Interviewer: What chemical problem does this site pose?

Designer: The target, mitochondrial succinate dehydrogenase assembly factor 1 from Cutaneotrichosporon, mixes hydrophobic patches with arginines along its helices. A binder has to cover greasy surface while accommodating positive charge. All structures and outcomes here come from computation, not measurement.

Interviewer: The target sequence is: MARTGLQKEVIELYRQGVRNAMSKAPDQRQAFLIHLRYNFHHPPLTSRDFTAVEFQIRKFRRTLEMLSQPSTQRIGLSQDMRDWWANEVERAHARATITEMKKAKAASS

The starting minibinder, our initial template, is: MEELEFVDEMLETMDEMMDVVEDSEDGSIESVEEAIDSVLDKGSEKHPEYTITFILIAKDLKDINRIFKKLS

This is the structural model for those sequences.
């Protein structure tokens, strides 16, 4: 399988997962995004070889199919997912601070 | 604010970030990540309460780009 095809497939699966999560009720959108991202990172994609990536893509697709079933409108989070998400949010705050600095500079211009 | 229009605007930002990676097979890692950050910053200006979500999605897209650059 060509390298270009695998990258497009990963992007499309991720896009579908995000669209599915955003289709849920407002109080569930975050939970589905957490599940999507958690499963994307467990196991994380590897640059070792194309066979390892193909296996990871197949597993990720099966997870997306489960999350996307019409009967799946509400989902719970394990403690591992909650802990992992908290760490991810902490890392994101540094980036958000940079964004606020840019907005402050724009306003003062 | 209408929920459906809000969701559509959020998805537009997320789709733009994904398009950057999908369209950038020949770009450097740095140029792709800068393009992703530009889309992220624009989306965050429109929807500040979703800045964290955009950052985390952008992080994943940067990871995808890095992995496939290394495989090449």
């Amino acid at each position: 399988m060509a390298r270009t095809g695998l990258q497009k497939e990963v992007i499309e699966l991720y896009r579908q997962g995000v669209r599915n999560a955003m289709s849920k009720a407002p109080d569930q959108r975050q939970a589905f995004l957490i599940h999507l991202r958690y499963n994307f990172h467990h196991p994380p994609l590897t640059s070792r070889d194309f066979t390892a990536v193909e296996f990871q893509i197949r597993k990720f697709r099966r997870t997306l199919e489960m999350l996307s079933q019409p009967s799946t409108q509400r989902i719970g989070l394990s403690q591992d997912m909650r802990d992992w998400w908290a760490n991810e949010v902490e890392r994101a705050h540094a980036r958000a601070t940079i964004t606020e600095m840019k907005k402050a500079k724009a306003a003062s211009s | 604010m209408e929920e459906l229009e809000f969701v559509d605007e959020m998805l537009e930002t997320m789709d733009e970030m994904m398009d950057v990676v999908e369209d950038s097979e020949d770009g450097s890692i740095e140029s792709v990540e800068e393009a992703i950050d530009s889309v992220l910053d624009k989306g965050s200006e429109k929807h500040p309460e979703y800045t964290i979500t955009f950052i985390l999605i952008a992080k994943d897209l940067k990871d995808i780009n890095r992995i496939f650059k290394k495989l090449s």

Does predicted binding rise after the binder edits D15N+E22P+E25K+D60Y?

Designer: No, it falls sharply. In the binder's first helix, N15 and P22 give up salt bridges to target R15, and N15 also loses target R19. K25, in a loop, leaves target T4. In the third helix, D60 bridges to target R37 and hydrogen-bonds to target Y14 and H41; tyrosine trades those bonds for one to the backbone of target V10. Removing so many acids probably hurts, and proline may disturb the helix.

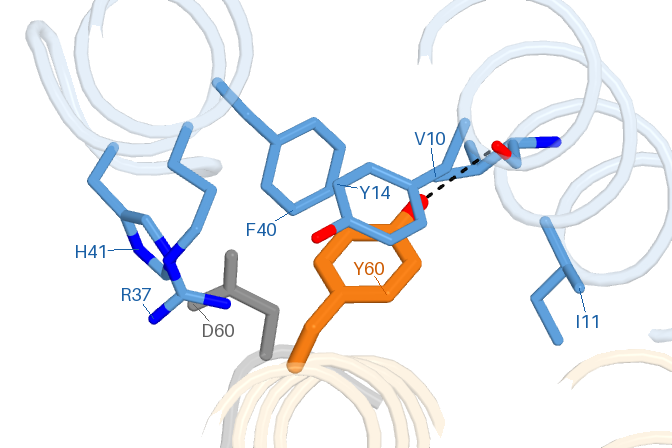
D60Y near target Y14, R37 and H41, with the old side chain gray, the new one orange and target residues blue. Dashes in these pictures mark polar contacts in a single prediction; the text counts only contacts that most of the models share.

Interviewer: After D15S+L71R, how well is the binder expected to bind?

Designer: Probably less well. Serine replaces the salt bridges to target R15 and R19 with a hydrogen bond to R15. Near the end of the third helix, arginine bonds to the backbone of target S47 but loses leucine's packing against target D49. Either edit could be responsible.

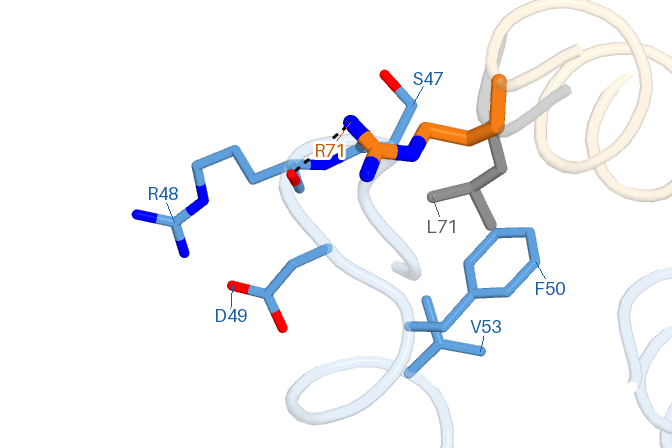
L71R beside target S47, D49 and F50.

Interviewer: Is the E22L+I67V candidate predicted to bind weaker or stronger than the template?

Designer: Stronger, most likely, and it becomes the template. Leucine forfeits the bridge to target R15 but lies against target K8 as well as I11, so a hydrophobic side chain may suit this spot. Valine, in the third helix, keeps isoleucine's contacts with target L45 and S47.

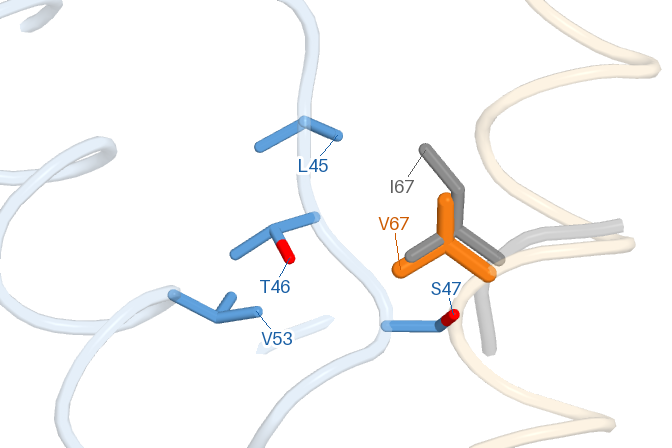
I67V beside target L45 and S47.

Interviewer: Does computed binding rise after M10V+L22H?

Designer: No, it falls. Valine, in the first helix, no longer reaches target M22. Histidine leaves target K8 and I11 for the target's first residues, and binder M14 loses target V18. The helix appears to shift off its hydrophobic seat.

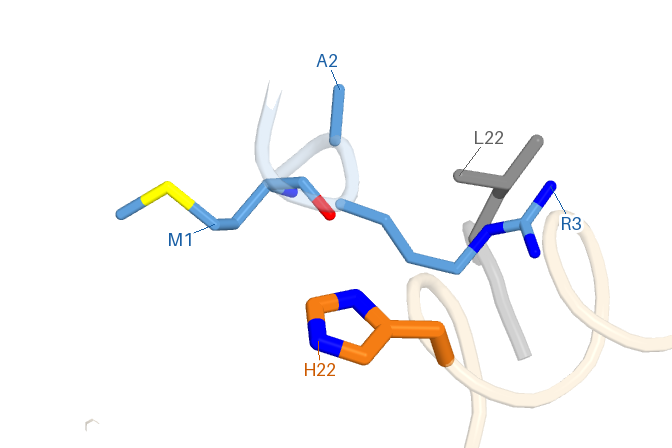
L22H near target M1, A2 and R3, with the old binder laid onto the new pose.

Interviewer: How well does M10I+D15E+K59E+S72Q bind in the predictions?

Designer: Probably better than before, so this is the new template. Isoleucine still meets target M22, and the longer E15 bridges to target R19 as well as R15. In the third helix, K59 pairs with target E88 but sits near positive R37; glutamate instead pairs with target R91. Terminal Q72 only grazes target F50. Better charge matching is plausible, though no edit is isolated.

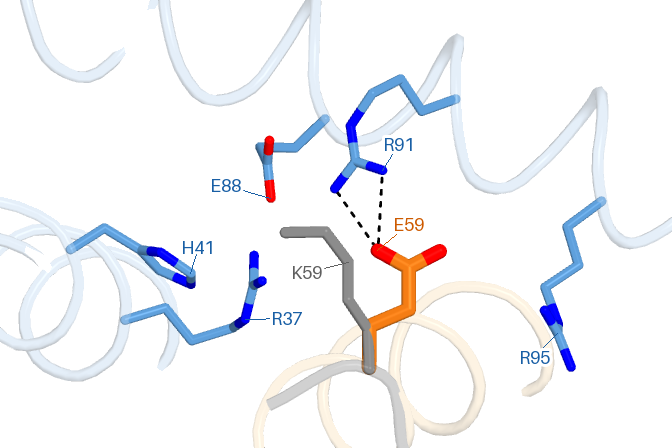
K59E among target R37, E88 and R91.

Interviewer: Would V7A+M14V be expected to bind weaker or stronger?

Designer: Weaker, most likely. These first-helix positions still touch target M22 and V18, respectively, but binder M18 loses target V18. Smaller side chains probably fill the patch less completely.

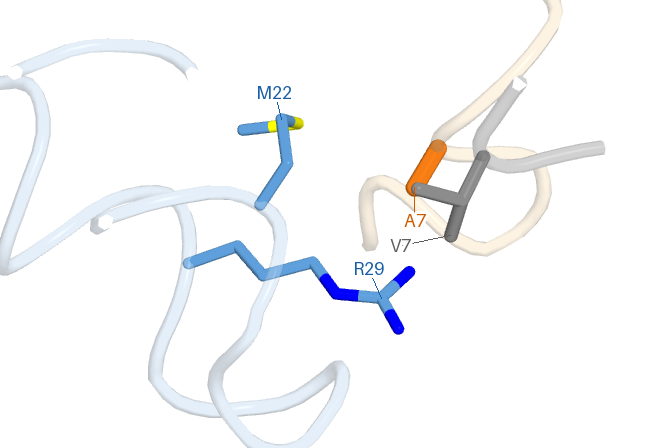
V7A near target M22 and R29.

Interviewer: Does modelled binding rise after M18Q+F68L?

Designer: No, it drops. Binder M18 spans target I11, Y14, R15 and V18; glutamine hydrogen-bonds to R15 but abandons Y14 and V18. In the third helix, L68 loses phenylalanine's contact with target L6. Both reduce hydrophobic coverage, a likely cost.

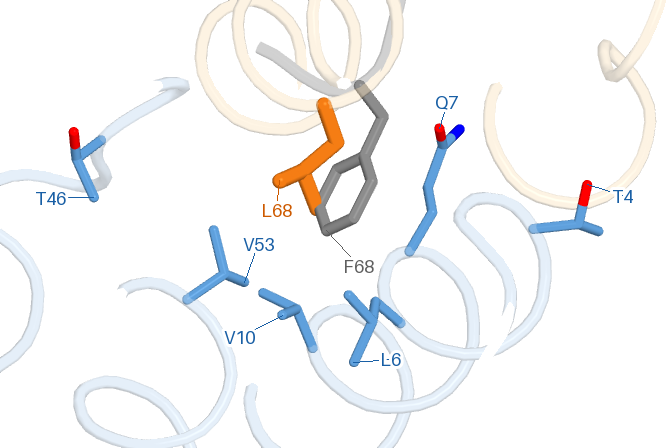
F68L among target L6, Q7, V10 and V53.

Interviewer: After E3I+E25R+D41S+I52L, how is predicted binding?

Designer: Probably about as good as before, so the template stays. I3 loses the bridge to target R29, while R25 and S41 replace residues with little or no contact. In the third helix, L52 keeps target A92 and H93 but releases V89. These contacts look negotiable.

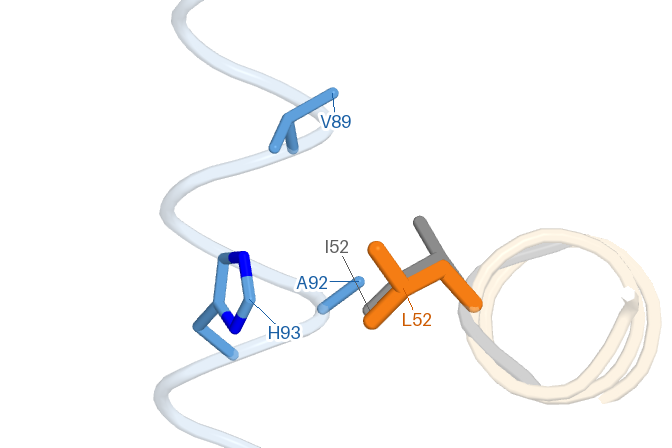
I52L beside target V89, A92 and H93.

Interviewer: Is S24N+E25Q+E45K+F68L predicted to be weaker or stronger?

Designer: Probably neither. In the loop, N24 stays clear of the target and Q25 touches target T4. K45, in the second helix, drops the bridge to target K103. L68 holds target L6, Q7 and V53 but not V10. Leucine seems tolerable here, which hints that M18Q caused the earlier decline.

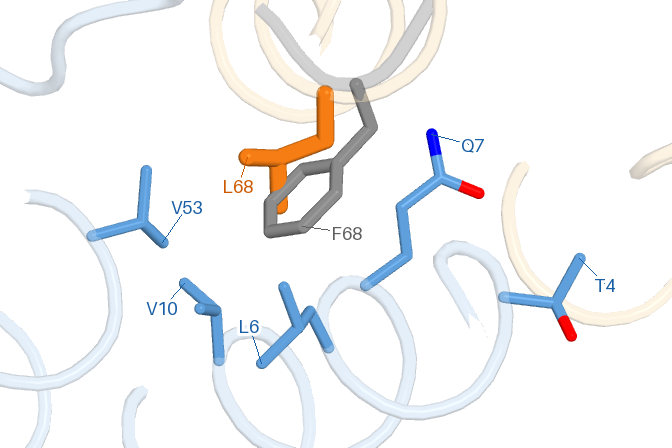
F68L near target L6, Q7, V10 and V53.

Interviewer: Does predicted binding rise after L56F+V67P?

Designer: No, it falls a long way. Phenylalanine, in the third helix, keeps leucine's contacts, including target W85 and A92, and adds V89. Proline loses target L45 and S47, and binder D60 stops packing against target H41. Proline may distort this helix, though the bulkier ring could contribute.

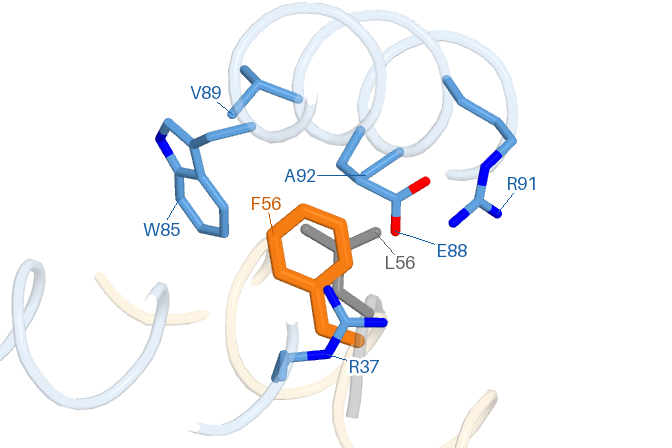
L56F among target R37, W85, V89 and A92.

Interviewer: How well should L22M+D37E bind, by prediction?

Designer: About as well as the template. Methionine still covers target K8 and I11, adding E12, and the second-helix acid still pairs with target R95. Both edits preserve the local chemistry.

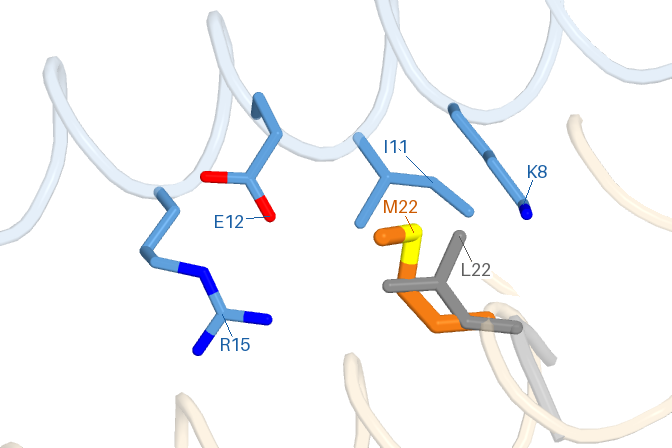
L22M beside target K8, I11 and E12.

Interviewer: Would M1Q+K70R be computed as weaker or stronger?

Designer: Roughly equal. The binder's first residue has no lasting contact either way, and arginine rests against target S47 just as lysine does.

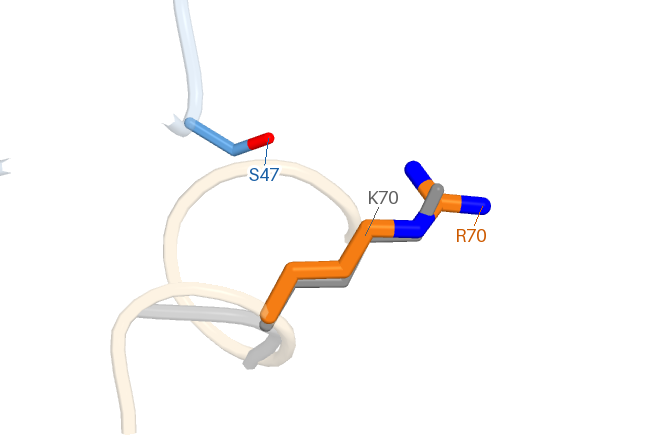
K70R beside target S47.

Interviewer: Does expected binding rise after D19Q+D60W+V67T+K69Q?

Designer: No, it falls steeply. Q19 gives up the bridge to target R15, T67 loses target S47, and Q69 remains out of contact. Tryptophan touches target Y14, F40 and H41, but without aspartate's hydrogen bonds or its bridge to target R37. As with tyrosine, an aromatic ring seems a poor substitute, although both come with other edits.

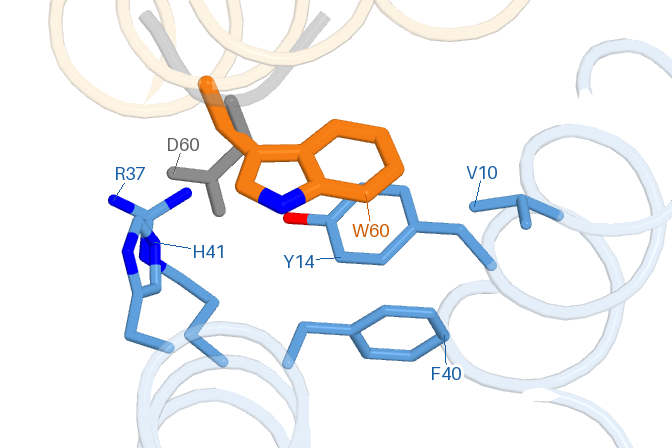
D60W among target Y14, R37, F40 and H41.

Interviewer: After M18R+V21A+E59D+L71A, how does the binder fare in the predictions?

Designer: Probably far less well. Arginine pairs with target E12 but leaves target Y14, R15 and V18. A21, in the first helix, loses target I11, and A71 loses target D49. D59 bridges to target R91 and R95, but the new charge pairs apparently cannot repay the lost packing.

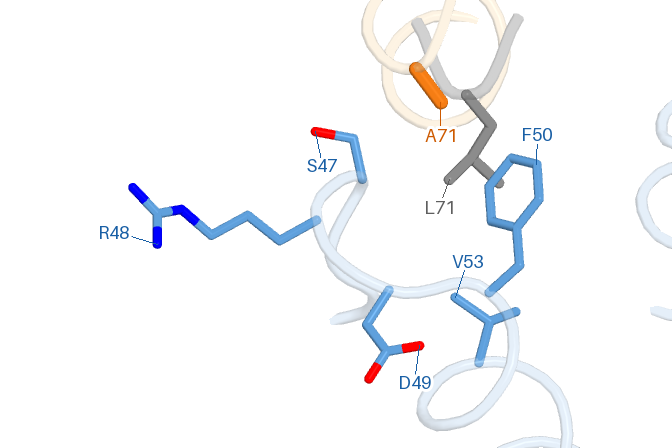
L71A beside target S47, D49 and F50.

Interviewer: Is I10L+L56I+I57V+L71I predicted to be weaker or stronger?

Designer: Much weaker, most likely. L10 keeps target M22, but I56 loses target E88, neighbouring V57 only brushes target Y14, and I71 loses target D49. These modest changes do not fully explain so large a drop; side-chain shape may matter along the third helix.

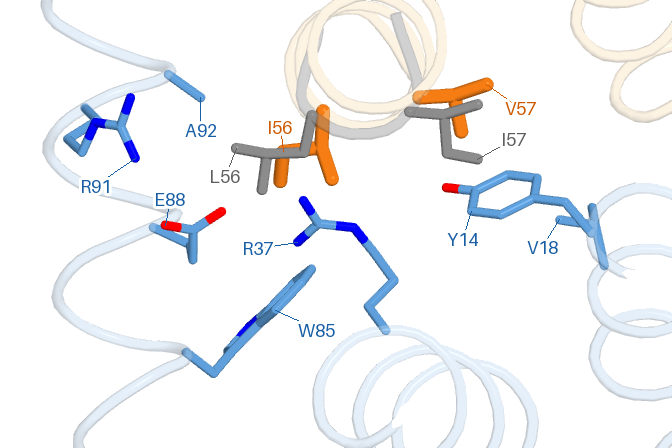
L56I and I57V near target Y14, R37, W85 and E88.

Interviewer: Does computed binding rise after E3T+S24W+D41H+F68T?

Designer: No, it declines. T3 loses target R29, while W24 and H41 on the binder contribute little contact. T68 hydrogen-bonds to target Q7 but uncovers target L6, V10 and V53. That is the likeliest cost, since positions 3, 24 and 41 tolerate other substitutions.

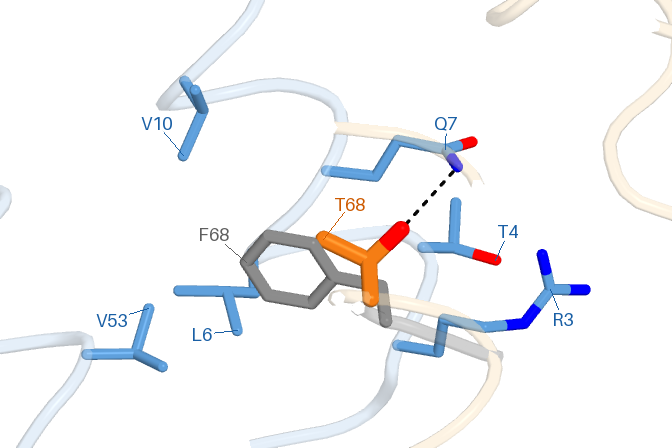
F68T near target L6, Q7, V10 and V53.

Interviewer: How well is M1Q+D63L expected to bind?

Designer: Probably about as well as before. Q1 again stays free, and leucine, replacing a third-helix aspartate with no stable contact, merely skims target F40 and H41.

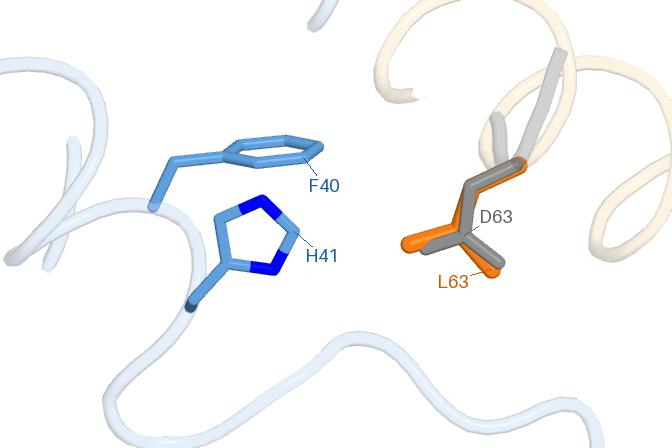
D63L near target F40 and H41.

Interviewer: Which design comes out best overall?

Designer: The template carrying M10I+D15E+E22L+K59E+I67V+S72Q. It is predicted to bind better than the start, with a confidently modelled interface.

Its sequence is: MEELEFVDEILETMEEMMDVVLDSEDGSIESVEEAIDSVLDKGSEKHPEYTITFILIAEDLKDINRVFKKLQ

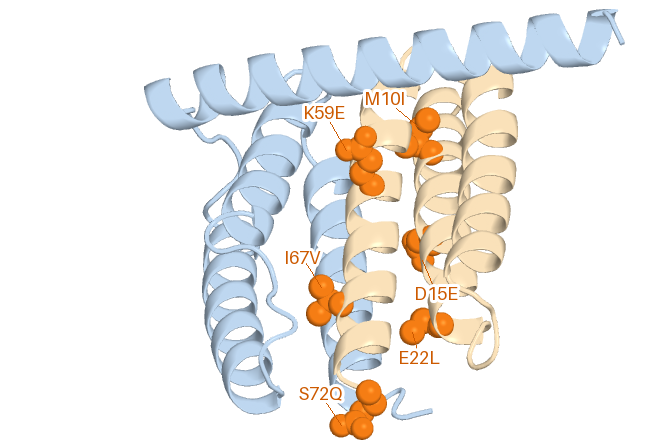
The final complex, with the target pale blue, the binder pale orange and side chains that differ from the start as orange spheres.

Interviewer: What does this target want from a binder?

Designer: The predictions favor two hydrophobic helical faces supported by acids, though grouped edits make each preference an inference. On the binder's first helix, V7, I10, M14, M18, V21 and leucine or methionine at 22 cover the strip from target I11 to M22, while E15 and D19 meet the target's arginines. On the third, L56, I57, V67, L71 and phenylalanine or leucine at 68 supply packing. Binder D60 suits the polar site at target Y14, R37 and H41, and E59 complements target R91. The predictions disfavor proline in these helices, aromatics at 60, polar residues at 18, and shrinking the hydrophobic side chains that carry the interface.